Engineer: What surface does this nanobody cover on its target, a carrier domain-containing protein from Flavobacteriaceae?

Analyst: A mostly helical face, where exposed hydrophobic side chains lie among acidic ones. All structures and binding effects here, however plausible, are computed rather than measured.

Engineer: The target sequence is: MEITEKNLKEILKKSYHGDLDEIEMTSELSQIVDSLDMLDFYMHLEETYEIQIPDEDVDKLKTFQDVKQYIEEKLN

The starting nanobody is: QVQLQESGGGLVQAGGSLRLSCAASGRTSSIKVMGWFRQAPGKEREFVAAVVSSWGFTYNADSVKGRFTISRDNAKNTVSLQMNSLKPEDTAVYYCAADDSPRRLVEGAEYWGQGTQVTVSS

In silico complex, binder last:
Amino acid sequence: MEITEKNLKEILKKSYHGDLDEIEMTSELSQIVDSLDMLDFYMHLEETYEIQIPDEDVDKLKTFQDVKQYIEEKLN
Amino acid sequence: QVQLQESGGGLVQAGGSLRLSCAASGRTSSIKVMGWFRQAPGKEREFVAAVVSSWGFTYNADSVKGRFTISRDNAKNTVSLQMNSLKPEDTAVYYCAADDSPRRLVEGAEYWGQGTQVTVSS
Repeated sequence: MEITEKNLKEILKKSYHGDLDEIEMTSELSQIVDSLDMLDFYMHLEETYEIQIPDEDVDKLKTFQDVKQYIEEKLN
Repeated sequence: QVQLQESGGGLVQAGGSLRLSCAASGRTSSIKVMGWFRQAPGKEREFVAAVVSSWGFTYNADSVKGRFTISRDNAKNTVSLQMNSLKPEDTAVYYCAADDSPRRLVEGAEYWGQGTQVTVSS
């Protein structure tokens, strides 16, 4: 399964209502998305990919690129 | 269709600790976030803490950060709030709440308990 920028944006927009075109794979999400929408995003990542993201790993997930890499590692 | 029941409230001296619990029953499969609010006399209900998955993404209001710890036991559909270093300002009715998203919980949860009184004396 390939995790794309488009897939991650589809998940994020379930809670985030701002301009998705401002977000690139290397954008620092905390500068753009507030903490409640980020929590919702992590919850939807867990549901979509059927994985668990421990609270201790959340600090590693600063960009879409970090998220893609993390989930791909979990799914292998 | 979800029922929430709080327990653990009471009277405690400043600096002390209490542990609140909330049990969920009914159609709990739609519950993805559980949390706590509180309401002091003459004030609006305010968010305290929430937990957003079985493995413990948590979110705390600034006023209780470092003093209160929320946890969830998914096997029993319960959430607990460990309250340490209590201050008279923490005196309030504490309510359990539940919803299917973090923002909905914080902004207006669908399910609420009846509340449990916490009184912190100086």

Numbering runs sequentially along each chain, and substitutions are always the binder's. What about Gly56 to Glu with Tyr59 to Glu, in CDR2?

Analyst: Gly56 grazes target Asp55, and Tyr59 rests on target Leu36 and Leu39. The variant is expected to be a weaker binder, with no reliable pose. Added negative charge probably suits neither the aspartate nor the leucines. The starting design remains the incumbent, the best so far.

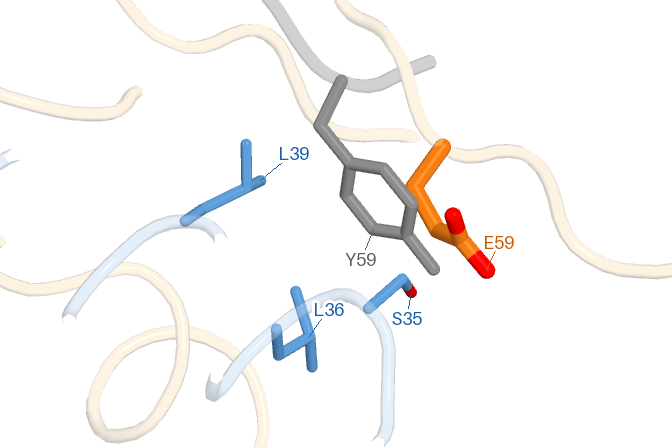
Tyr59 to Glu near target Ser35, Leu36 and Leu39, with the old side chain gray, the new one orange and the target blue. These views use one predicted model apiece and draw its polar contacts as dashes; the text follows the consensus of the predictions, so the two can differ.

Engineer: And Gly56 to Ser, Tyr59 to Phe, Ser101 to Arg and Arg103 to Tyr?

Analyst: In CDR3, Ser101 brushes target Asp40, while Arg103 forms salt bridges with target Asp34 and Asp37 and lies against Leu36. The set is predicted to be deleterious. No dependable pose emerges, perhaps because tyrosine cannot replace those salt bridges.

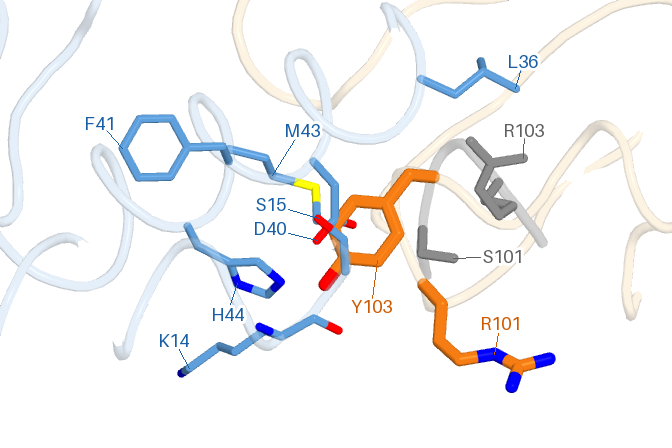
Arg103 to Tyr and Ser101 to Arg, overlaid on the earlier pose near target Leu36 and Asp40.

Engineer: What of Gly56 to Leu, Tyr59 to Phe, Pro102 to Thr and Arg103 to Pro?

Analyst: The newly altered position, Pro102, sits against target Leu39, Asp40 and Met43. The modelled interface deteriorates, leaving the binder's placement uncertain. Losing arginine is again a suspect, though nothing isolates it.

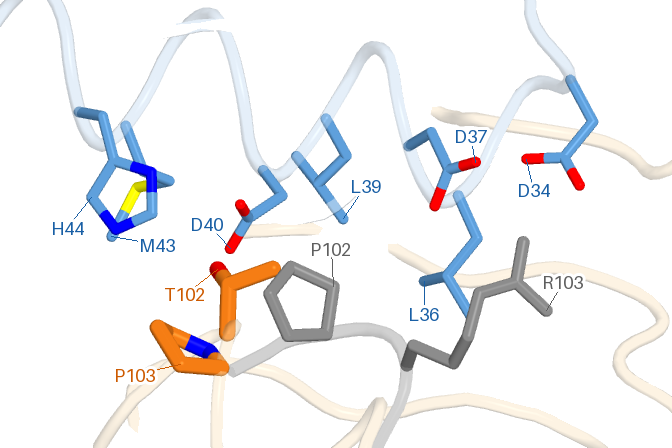
Pro102 to Thr and Arg103 to Pro near target Asp34, Asp37 and Asp40.

Engineer: Suppose we change Lys32 to Tyr and Pro102 to Arg?

Analyst: Lys32, in CDR1, leans on target Met43 and pairs with Glu47, while Pro102 also covers that methionine. A weaker binder is expected, without a trustworthy pose. A salt bridge is sacrificed, and arginine may crowd position 102. The starting design stays the incumbent.

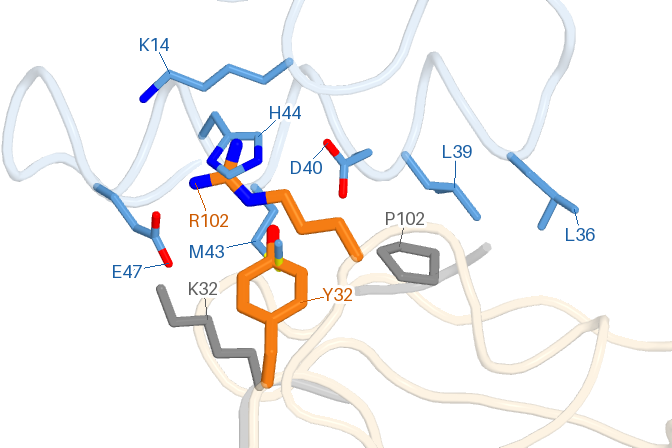
Pro102 to Arg and Lys32 to Tyr, overlaid on the earlier pose near target Met43 and Glu47.

Engineer: How about Phe57 to Ile with Pro102 to Val?

Analyst: Phe57 spans target Leu39, Tyr42, Glu46, Ile53, Asp55 and Val58, and Pro102 covers Leu39, Asp40 and Met43. The modelled interface improves, making this the incumbent. Ile57 settles on target Tyr42, Ile53 and Val58. The backbones of Val102 and Arg103 hydrogen-bond to target Asp40, while binder Ser53 bonds to target Glu46 and the binder's Thr58 backbone to target Asp55. Valine has the backbone NH that proline lacks, which plausibly helps, though either substitution could contribute.

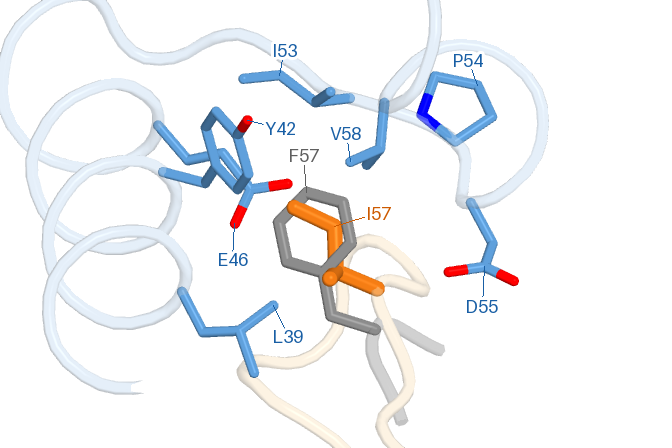
Phe57 to Ile among target Tyr42, Ile53 and Val58.

Engineer: From there, Ser53 to Lys and Arg103 to Ile?

Analyst: Ser53 bonds to target Glu46, and Arg103 engages target Asp34, Leu36, Asp37 and Asp40. The pair is predicted to be strongly deleterious. No convincing pose remains, probably in part because isoleucine offers the aspartates no countercharge.

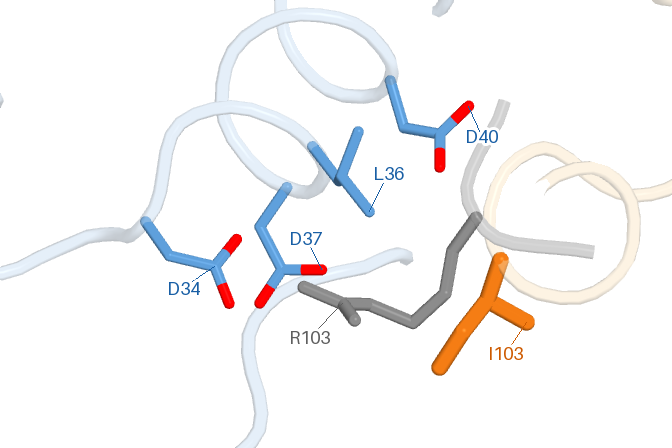
Arg103 to Ile, overlaid on the earlier pose near target Asp34, Leu36, Asp37 and Asp40.

Engineer: What about Ser101 to Pro and Val102 to Tyr?

Analyst: Ser101 skims target Asp40 and Met43, while Val102 contacts Leu39 and bonds to Asp40. This is expected to be a much weaker binder, with no reliable placement. Proline may distort the loop, or tyrosine may be too bulky. The incumbent stands.

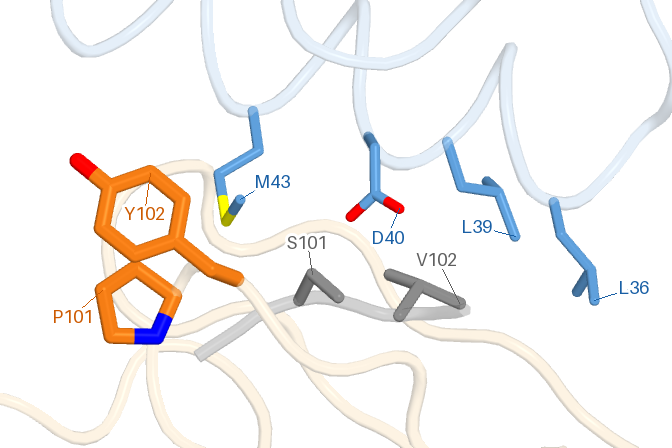
Val102 to Tyr and Ser101 to Pro, overlaid on the earlier pose near target Leu39, Asp40 and Met43.

Engineer: And Trp55 to Gly with Ser101 to Met?

Analyst: Trp55 lies against target Glu46 and Gln52, whereas Ser101 makes only glancing contact. The combination is predicted to be beneficial and becomes the incumbent. Met101 reaches target Ser15 and Asp40, Gly55 just grazes target Glu46 and its surroundings, and the Ser53 hydrogen bond disappears. Methionine may fill unused space while glycine lets CDR2 settle.

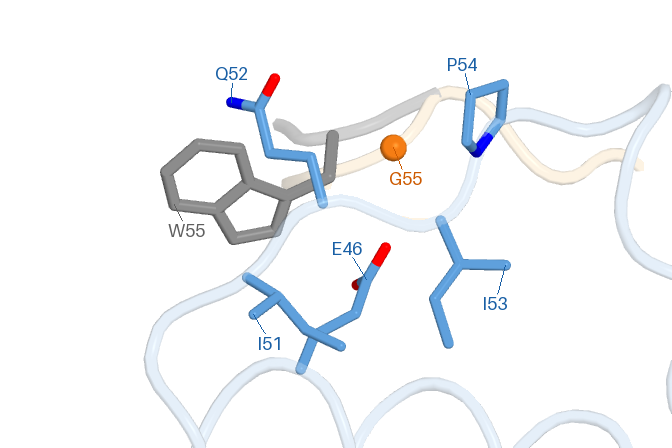
Trp55 to Gly near target Glu46, Gln52 and Ile53.

Engineer: What follows from Ser54 to Ala, Gly55 to Tyr, Thr58 to Asp and Arg103 to Lys?

Analyst: Ser54 and Gly55 lightly touch target Glu46, Thr58 hydrogen-bonds to target Asp55, and Arg103 holds its aspartates. The modelled interface deteriorates sharply. Lys103 keeps the salt bridges and Tyr55 meets target Gln52, but Ala54 loses contact and Asp58 puts negative charge beside target Asp55. That repulsion is a likely contributor.

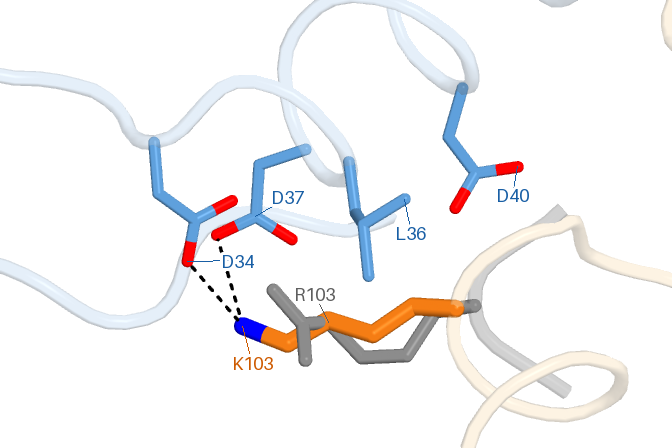
Arg103 to Lys near target Asp34, Leu36, Asp37 and Asp40.

Engineer: Consider Val52 to Ala, Gly55 to Trp, Met101 to Ser and Val102 to Pro.

Analyst: Val52 rests on target Met43, and the other three substitutions restore starting residues. A far weaker binder is expected. Ala52 touches target Leu39 and Met43, and Trp55 returns to Gln52, but Ser101 gives up methionine's packing, and positions 102 and 103 lose their backbone bonds to target Asp40. Those losses may explain much of the drop.

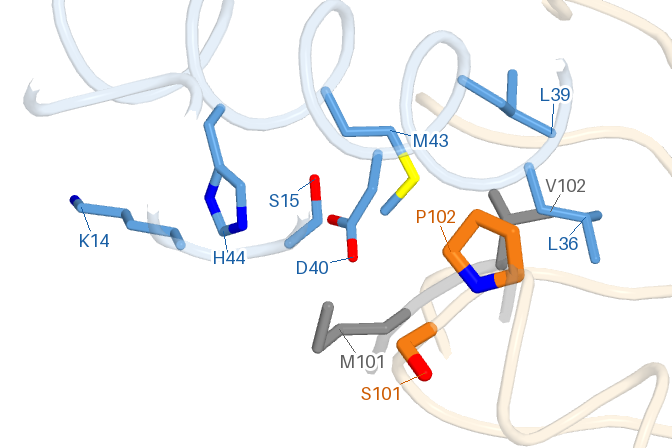
Val102 to Pro and Met101 to Ser near target Ser15, Leu39 and Asp40.

Engineer: What about Tyr59 to Arg and Asp100 to Val?

Analyst: Tyr59 covers target Leu36 and Leu39, and Asp100 skims Met43. The change is predicted to be deleterious, so the incumbent stays. Val100 remains peripheral, Arg59 keeps only target Leu39, and Thr58 loses a hydrogen bond to target Asp55. An aromatic ring probably suits the leucines better.

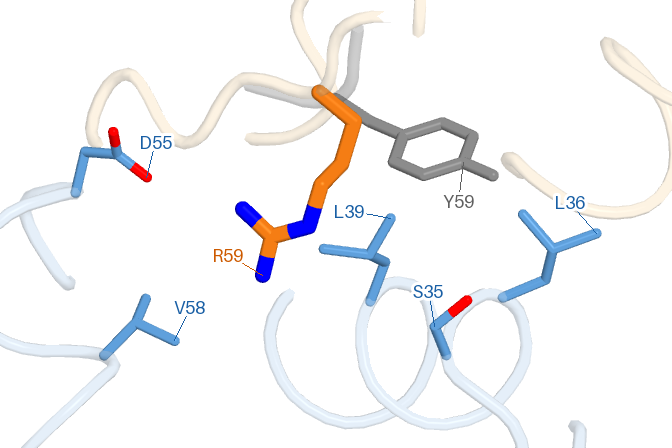
Tyr59 to Arg near target Leu36 and Leu39.

Engineer: And Ser53 to Trp alone?

Analyst: Ser53 now has no consistent target contact. The variant is expected to be a stronger binder and takes over as incumbent. Trp53 also stays clear of the target, although Thr58 gains packing against target Asp55. The contacts do not really explain the improvement.

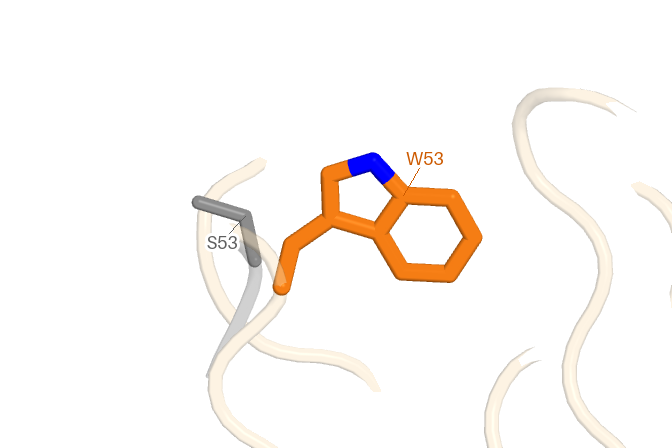
Ser53 to Trp, with no target residue close enough to draw.

Engineer: How about Ser29 to Asp, Ile31 to Thr, Asp100 to Ser and Val102 to Ile?

Analyst: Ser29 and Ile31 make no lasting contact, Asp100 brushes target Met43, and Val102 sits on Leu39 and Asp40. The modelled interface improves, and all four carry forward. Ile102 keeps valine's contacts, and the other three stay peripheral. Val33 and Met101 gain target Met43, Ile57 trades target Ile53 for Leu39, and Ser54 loses a backbone bond to target Gln52. Better hydrophobic coverage may be responsible, but no single substitution can be credited.

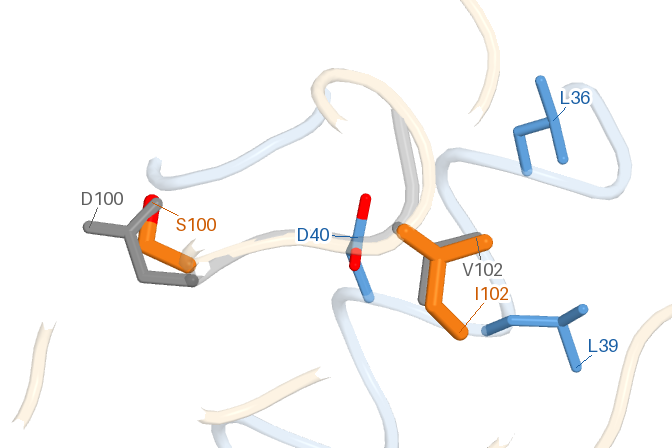
Val102 to Ile and Asp100 to Ser near target Leu36, Leu39 and Asp40.

Engineer: What of Val33 to Ile with Val52 to Arg?

Analyst: Both valines press on target Met43. The prediction is strongly deleterious. Both replacements still touch it, and Arg52 adds a salt bridge to target Glu46, but Ser54 and Gly55 lose their hydrogen bonds to that glutamate, and Ile57 leaves target Leu39. The extra bulk probably displaces CDR2.

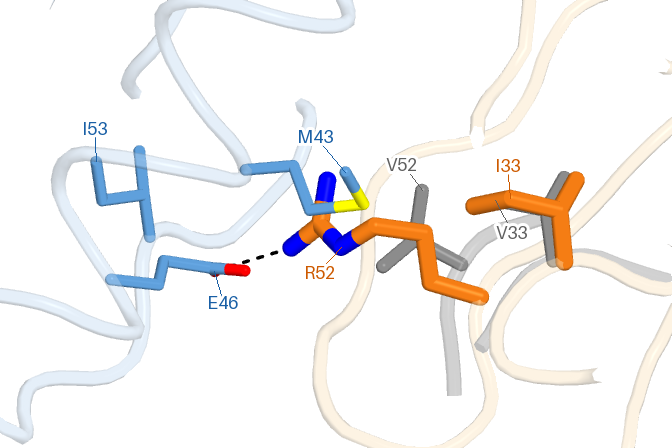
Val52 to Arg and Val33 to Ile near target Met43 and Glu46.

Engineer: And Ile102 to Gly alone?

Analyst: Ile102 nestles against target Leu39 and Asp40, bonding to the latter through its backbone. The result is expected to be a weaker binder. Glycine keeps the bond but loses the packing, and Tyr59 slips off target Leu39, suggesting that the side chain matters too.

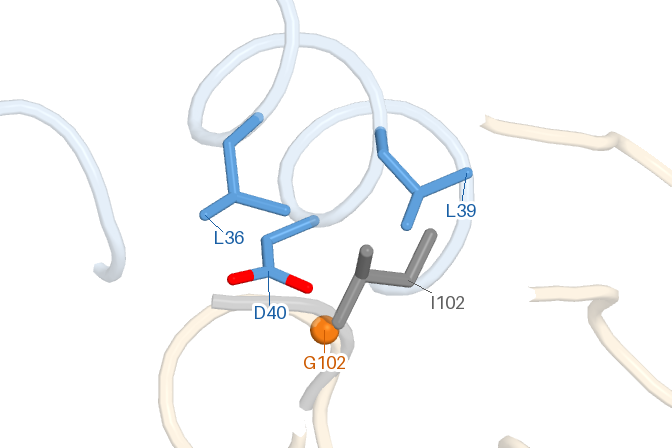
Ile102 to Gly near target Leu36, Leu39 and Asp40.

Engineer: What about Val33 to Trp and Ser100 to Gly?

Analyst: Val33 contacts target Met43, which Ser100 only grazes. The modelled interface deteriorates greatly, and no credible pose is found. Tryptophan may not fit, or glycine may loosen CDR3.

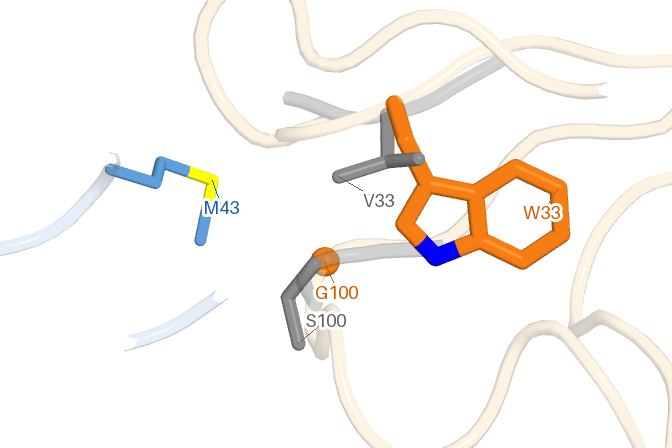
Val33 to Trp and Ser100 to Gly, overlaid on the earlier pose near target Met43.

Engineer: Which design is best overall?

Analyst: The incumbent, with Asp29, Thr31, Trp53, Gly55, Ile57, Ser100, Met101 and Ile102. It has a confidently modelled interface and is expected to be a far stronger binder than the start.

Its sequence is: QVQLQESGGGLVQAGGSLRLSCAASGRTDSTKVMGWFRQAPGKEREFVAAVVWSGGITYNADSVKGRFTISRDNAKNTVSLQMNSLKPEDTAVYYCAADSMIRRLVEGAEYWGQGTQVTVSS

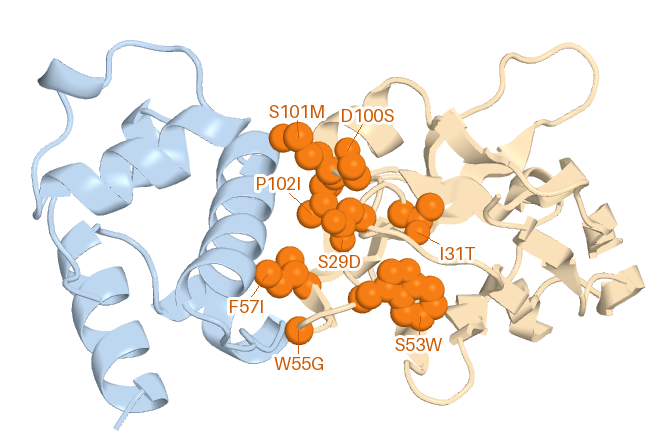
The final complex, with the target pale blue, the binder pale orange and the substituted side chains as orange spheres.

Engineer: So what does this target want from a binder?

Analyst: The predictions favor fitted hydrophobic side chains: Val33, Val52 and Met101 around target Met43, Ile57 on target Leu39, Tyr42 and Val58, Tyr59 across target Leu36 and Leu39, and Val106 on Leu36. Position 102 does best with a branched aliphatic residue that covers target Leu39 and offers a backbone NH to Asp40.

Around that core, they favor positive charge from Arg103 toward target Asp34 and Asp37, and from Lys32 toward target Glu47. Small Ser54 and Gly55 hydrogen-bond to target Glu46, as Thr58 does to target Asp55. Trp53 helps for unclear reasons.

Although mostly from combined substitutions, the predictions argue against extra bulk at binder positions 33 and 52, aromatics at 55, acid at 58, charge at 59, proline or glycine at 102, and a neutral residue at 103.